# Side-chain replacements in a nanobody against a nucleotidyltransferase domain protein

The target was a polymerase beta nucleotidyltransferase domain-containing protein from Bacillota.

Target sequence: MNFGLKDEDLDELNNLFGRYPEVEKVIIFGSRAMGNYKKGSDVDLAITGKEVTQETINQINYWLNEESSMPYFFDVIQYEQISNESLKQHIEENGYSLPLY

Starting nanobody, numbered sequentially rather than by an antibody scheme: QVQLVESGGGLVRTGGSLRLSCAASGSISSLTKMKWYRQAPGLQREWIATINVLGRTYYASSVEGRFTGSRENEETVYLYLNNLEPEDTAVYYCEVRDIVTGESYWGQGTQVTVSS

Structure prediction before any mutation:
């Protein structure tokens, strides 16, 4: 399952997250994980890690949306910051962990 | 069925400020994003801001630093437009996007006109 992303996009994501050893898991969620995404759907990612900071999140969002040539809008959130139980449940039940190298 | 109504547009001088609001008339899921767009005459609709499910706001570079989005509650968002320029003249639209279903709901838009 590629979530409407190209293999090159998944490779680029893997390379980026590999620069952040504090990132333990990257989970794609939302309509791309459900398989019902639209052409303009965001790429919704949740990351986990005890050493992940707000700066980690800021840097990853900046790079993906401002520096990358990938034609998507990325919305990267920290799983540990989620207080909405419905969102946690959606991610836990329907999210897919992206492989990290 | 959700209906969105944008308001707060108007005529303002260069350098002025406005507050736009977008209000839903029905129940919407807490698993939604609110997005702002604008469309100037003769141009394609331009994305300008997203307020995500955590309430974090991302901006297009053309408006970053001048516009501020916030979500008041599940049904209402604001967009504060500061230091307006004639190039900001457009109809401003809001969109609610359900992150699970991918469904989108749009408002009719509110006109912003910036005079010199």

All structures and binding outcomes here are computed predictions, with no affinity measurements behind them.

Mutant 1. With serine in place of Arg56 in CDR2 and aspartate in place of Glu103 in CDR3, predicted binding was stronger than for the starting nanobody. Position 56 gave up its hydrogen bond to target Asn58, while Asp103 formed a salt bridge with target Lys38, which the glutamate had only grazed. The shorter acid may have placed its charge better, although neither replacement was tested alone. This mutant became the reference, the design on which further replacements were made and judged.

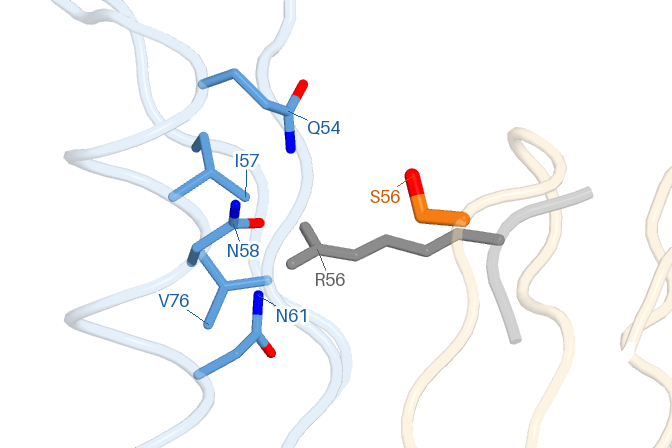
Serine in place of Arg56 near target Gln54, Asn58 and Asn61, with the old side chain gray, the new one orange and target residues blue. These views use one predicted model apiece and draw its polar contacts as dashes; only those that persist from model to model count as bonds in the text.

Mutant 2. Leucine in place of Lys35 in CDR1, with valine in place of Gly102 in CDR3, was strongly disfavored by the calculation. Lys35 had formed a salt bridge with target Asp42, and Gly102 had lain just within reach of target Ser31, Lys38 and Ser41. The mutant could not be placed reliably on the target, so a lost charge pair and crowding by valine were only possible explanations.

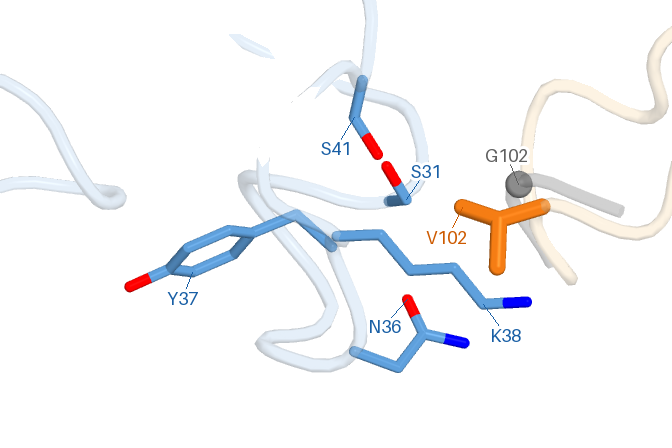
Valine in place of Gly102, with target Ser31, Lys38 and Ser41.

Mutant 3. Methionine in place of Lys35, tryptophan in place of Val53 in CDR2 and glutamate in place of Asp103 made predicted affinity fall sharply. No dependable binding geometry emerged. In the reference, Lys35 and Asp103 had paired with target Asp42 and Lys38, and Val53 had rested against target Leu87. Methionine could not supply the lysine's charge, and tryptophan may have been too large for the valine's space.

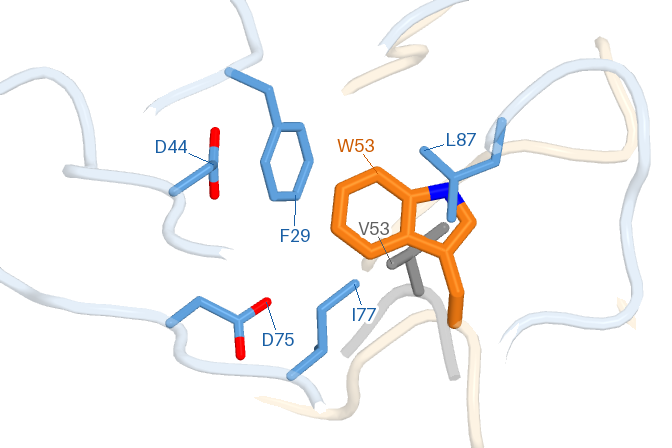
Tryptophan in place of Val53, with target Phe29, Ile77 and Leu87.

Mutant 4. With histidine in place of Leu31 and arginine in place of Lys35, both in CDR1, predicted binding was much weaker. The modelled complex was too uncertain to show new contacts. Polar histidine may have been a poor substitute for leucine against target Ser86 and Leu87, or arginine's broader tip may have fitted badly at target Asp42. Keeping a positive charge at position 35 was not enough in this combination.

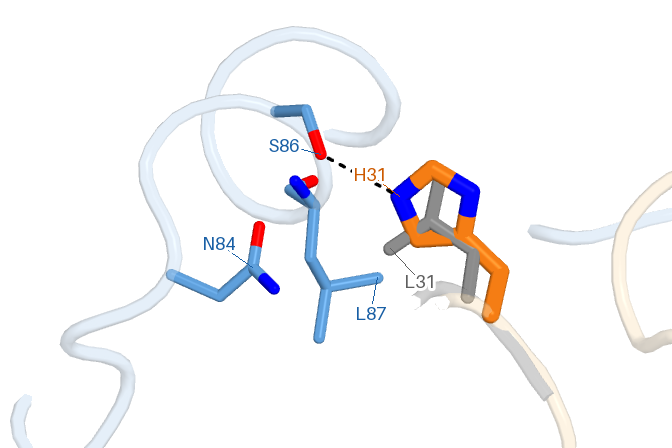
Histidine in place of Leu31, beside target Asn84, Ser86 and Leu87.

Mutant 5. Asparagine in place of Tyr59 in CDR2 was favored by the calculation. The tyrosine had only brushed target Glu66, the asparagine made no lasting contact, and binder Ser30 lost its hydrogen bond to target Asn84. These contacts did not explain the gain. Asn59 passed into the reference.

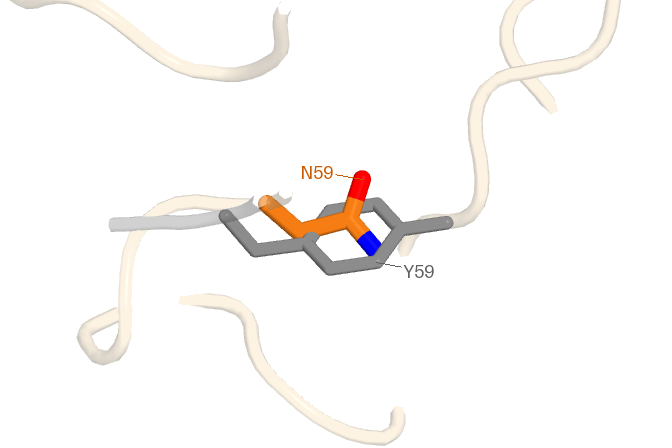
Asparagine in place of Tyr59, with no target residue close enough to draw.

Mutant 6. Asparagine in place of Ser30 in CDR1 came with phenylalanine in place of Leu54 in CDR2, and predicted affinity fell steeply. Ser30 had made only glancing contact with target Asn84 and Ser86, whereas Leu54 had nestled against target Ile77 and Ile82. A rigid ring may have suited that aliphatic patch poorly, but there was no trustworthy model of the complex to check.

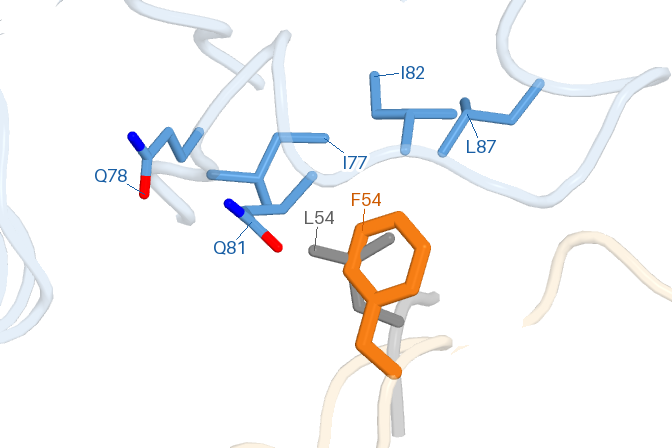
Phenylalanine in place of Leu54, with target Ile77, Ile82 and Leu87.

Mutant 7. Histidine in place of Leu31 and aspartate in place of Lys33 in CDR1, plus histidine in place of Tyr58 in CDR2, were heavily disfavored by the calculation. Lys33 had formed salt bridges with target Asp42, Asp44 and Asp75, and Asp33 now put a negative charge beside that same cluster, making repulsion the likeliest cause. His31 traded packing for a hydrogen bond to target Ser86, and His58 stayed against target Asn61. Binder Ser30 regained its bond to target Asn84, but binder Arg97 lost its bond to the target's Gly40 backbone, and binder Asp103 its bridge to target Lys38.

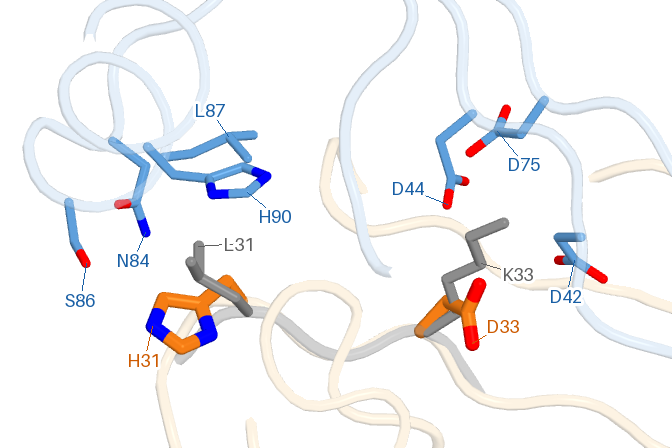
Aspartate in place of Lys33 and histidine in place of Leu31, with target Asp42, Asp44, Asp75, Ser86 and Leu87.

Mutant 8. With asparagine in place of Thr32 in CDR1 and serine in place of Thr101 in CDR3, predicted affinity rose. Position 32 had no persistent target contact before or after. Position 101 kept its hydrogen bond to target Lys38, a backbone interaction that either residue could provide. The contacts left the improvement unexplained, and both replacements were carried forward.

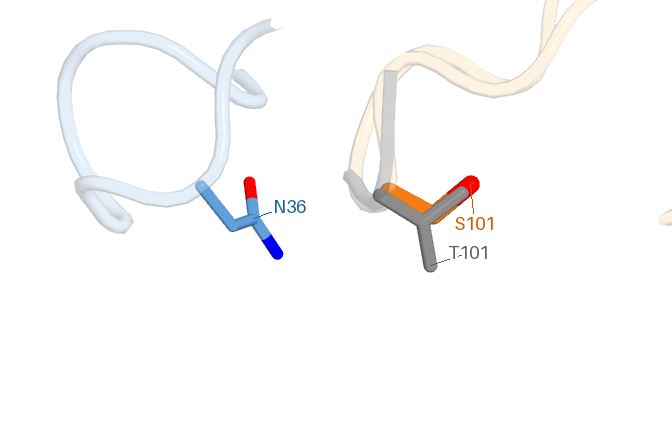
Serine in place of Thr101, near target Asn36.

Mutant 9. Glutamate in place of Ser30, asparagine in place of Ser56 and glutamate in place of Asp98, one in each CDR, gave stronger predicted binding. Glu30 hydrogen-bonded to target Ser86, where serine had merely skimmed target Asn84. Asn56 lightly touched target Gln54 and Gln81, and position 98 still had no steady partner. Glutamate's longer reach at position 30 plausibly helped, though its share was not isolated. All three joined the reference.

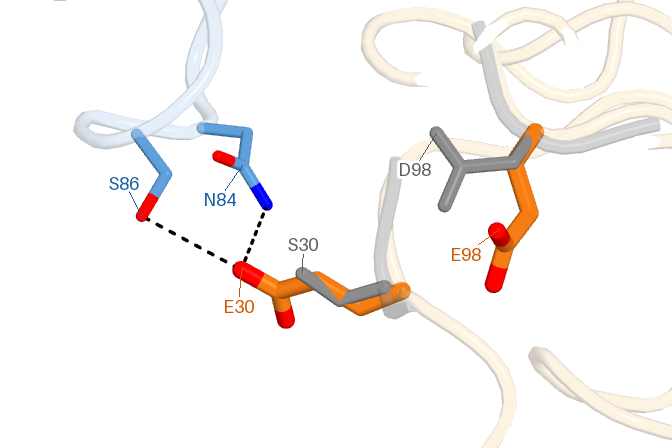
Glutamate in place of both Ser30 and Asp98, with target Asn84 and Ser86.

Mutant 10. Phenylalanine in place of Leu54 and proline in place of Asn56, both in CDR2, left predicted binding far weaker. Phe54 lay against target Leu87 instead of Ile77 and Ile82, and Pro56 met target Gln54. Binder Val53 lost its own packing against Leu87, as did binder Lys33 against target Asp42 and binder Asn52 against target Asp75. The ring may have displaced its neighbor, consistent with mutant 6, although proline could also have distorted the loop.

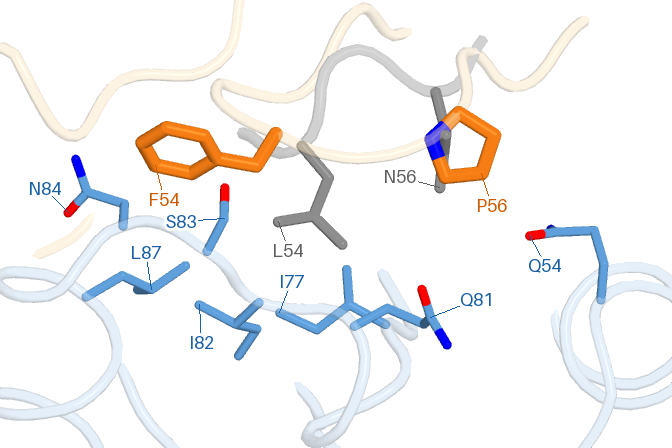
Phenylalanine in place of Leu54 and proline in place of Asn56, with target Gln54, Ile77, Ile82 and Leu87.

Mutant 11. With leucine in place of Ile28 in CDR1, predicted affinity was essentially unchanged. Neither side chain engaged the target consistently, so exchanging these similar hydrophobic residues probably mattered little to the interface. The reference kept Ile28.

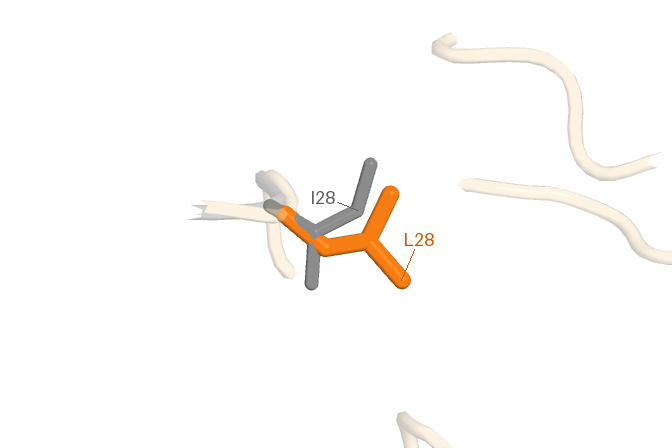
Leucine in place of Ile28, with no target residue near enough to show.

Mutant 12. Phenylalanine in place of the binder's Met34 in CDR1, with tyrosine in place of Asn59, was favored by the calculation. Position 34 made no steady target contact in either form, and position 59 still only grazed target Glu66. Elsewhere, binder Thr50 and Tyr58 gained packing against target Phe73, and Tyr58 a hydrogen bond to target Asp75. Binder Lys33 lost packing against Asp75, and binder Ser61 a hydrogen bond to Glu66. The benefit therefore seemed indirect, perhaps a shift in how the loops were supported. Since this mutant reversed mutant 5, neither residue could be called generally preferable at position 59. Both replacements entered the reference.

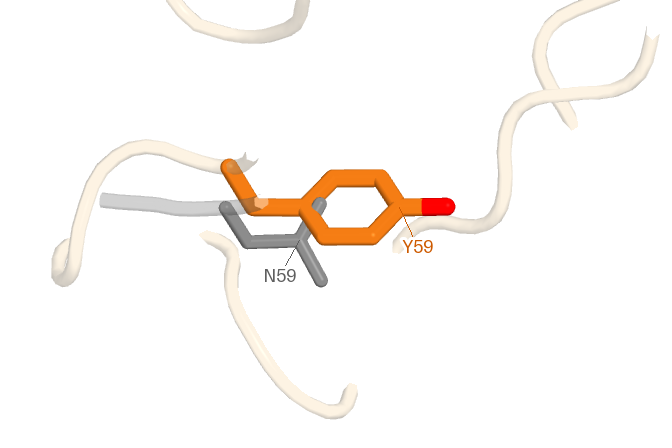
Tyrosine in place of Asn59, with no target residue within drawing range.

Mutant 13. With glutamine in place of Glu30, isoleucine in place of Leu31 and aspartate in place of Tyr58, predicted affinity fell a long way. Tyr58 had packed against target Asn61, Phe73 and Asp75 while hydrogen-bonding to Asn61, Asp75 and the target's Val76 backbone. Asp58 instead sat near the like charge of target Glu66, and binder Trp47 and Thr50 came away from Phe73. Gln30 lost the bond to target Ser86, while Ile31 preserved leucine's contacts. Position 58 thus seemed the main liability.

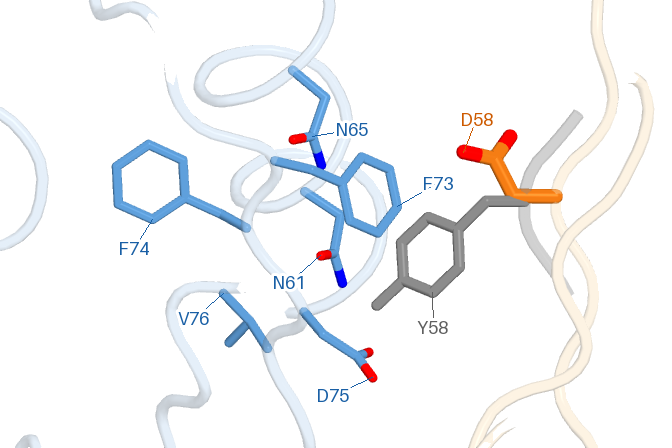
Aspartate in place of Tyr58, with target Asn61, Phe73, Asp75 and Val76.

Mutant 14. Valine in place of Leu54, with threonine in place of Arg97 in CDR3, made predicted binding weaker. The shorter valine reached target Ile77 but no longer Ile82. Threonine kept neither arginine's salt bridge to target Asp42 nor its hydrogen bond to the target's Gly40 backbone, and binder Trp47 and Thr50 again lost their packing against target Phe73. Either shortened side chain could have accounted for the decline.

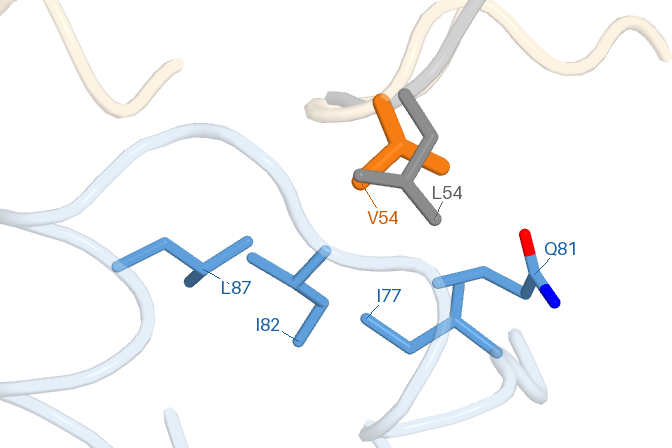
Valine in place of Leu54, beside target Ile77 and Ile82.

Mutant 15. Phenylalanine in place of Leu31 was disfavored by the calculation. The ring retained packing against target Ser86 and Leu87 and extended it to Asn84. However, binder Glu30 lost its hydrogen bond to Ser86, and binder Val100 its packing against target Met34. The extra bulk apparently cost more elsewhere than it gained locally.

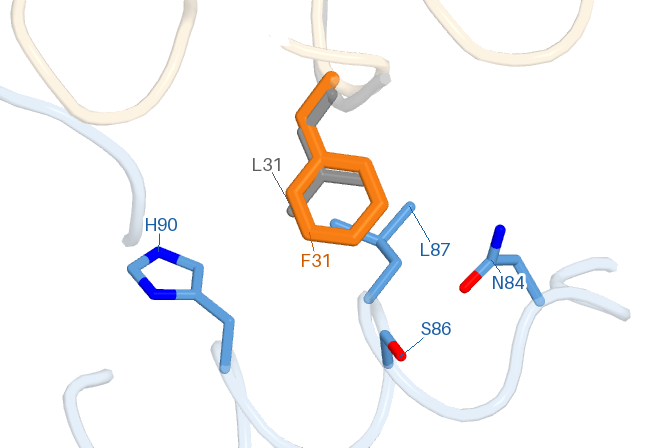
Phenylalanine in place of Leu31, with target Asn84, Ser86, Leu87 and His90.

Mutant 16. With serine in place of Glu30 and asparagine in place of Tyr58, predicted affinity fell. Ser30 lacked the hydrogen bond to target Ser86, and the tyrosine's network dwindled to a faint contact with target Asn61. Binder Ser101 also lost a backbone hydrogen bond to target Asn36. Both new side chains were probably too short to reach the old partners, and neither was kept.

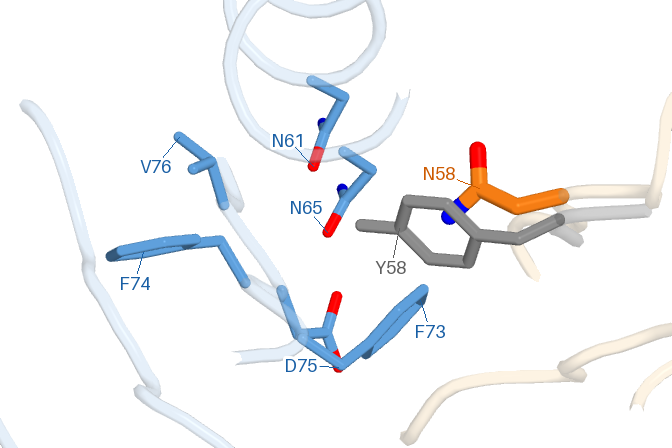
Asparagine in place of Tyr58, with target Asn61, Phe73 and Asp75.

The best design overall was mutant 12, with a confidently modelled interface and much stronger predicted binding than the starting nanobody. It differed from the start by carrying Glu30, Asn32, Phe34, Asn56, Glu98, Ser101 and Asp103.

Final sequence: QVQLVESGGGLVRTGGSLRLSCAASGSISELNKFKWYRQAPGLQREWIATINVLGNTYYASSVEGRFTGSRENEETVYLYLNNLEPEDTAVYYCEVREIVSGDSYWGQGTQVTVSS

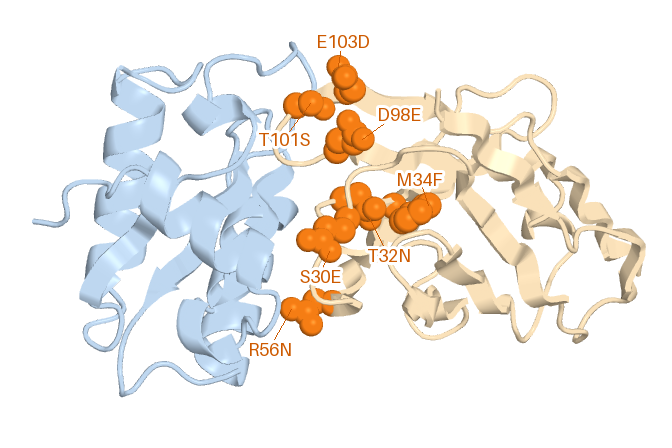
The whole final complex, with the target pale blue, the binder pale orange and side chains that differ from the start as orange spheres.

The predictions favored a binder that matched this target's charges. Binder Lys33 faced target Asp42, Asp44 and Asp75, binder Lys35 and Arg97 also paired with Asp42, and binder Asp103 met target Lys38. Around these, the favored designs kept modest aliphatic side chains: Leu31 and Val53 against target Leu87, and Leu54 against target Ile77 and Ile82. Binder Tyr58 offered both a ring for target Phe73 and hydrogen bonding for Asn61 and Asp75, while binder Glu30 reached target Ser86. Framework Trp47 and the binder's Thr50, Asn52, Ile99 and Val100 also carried the interface but were never varied.

The calculation disfavored designs with an acid at binder position 33 or 58, without Lys35, Arg97 or Tyr58, or with added bulk at 31, 53, 54 or 102. Of these, only phenylalanine at 31 was tested alone, so the other warnings rested on combinations. Overall, the predictions favored preserving the basic residues and the tyrosine, keeping the leucine and valine contacts at their original size, and adding polar contacts around them.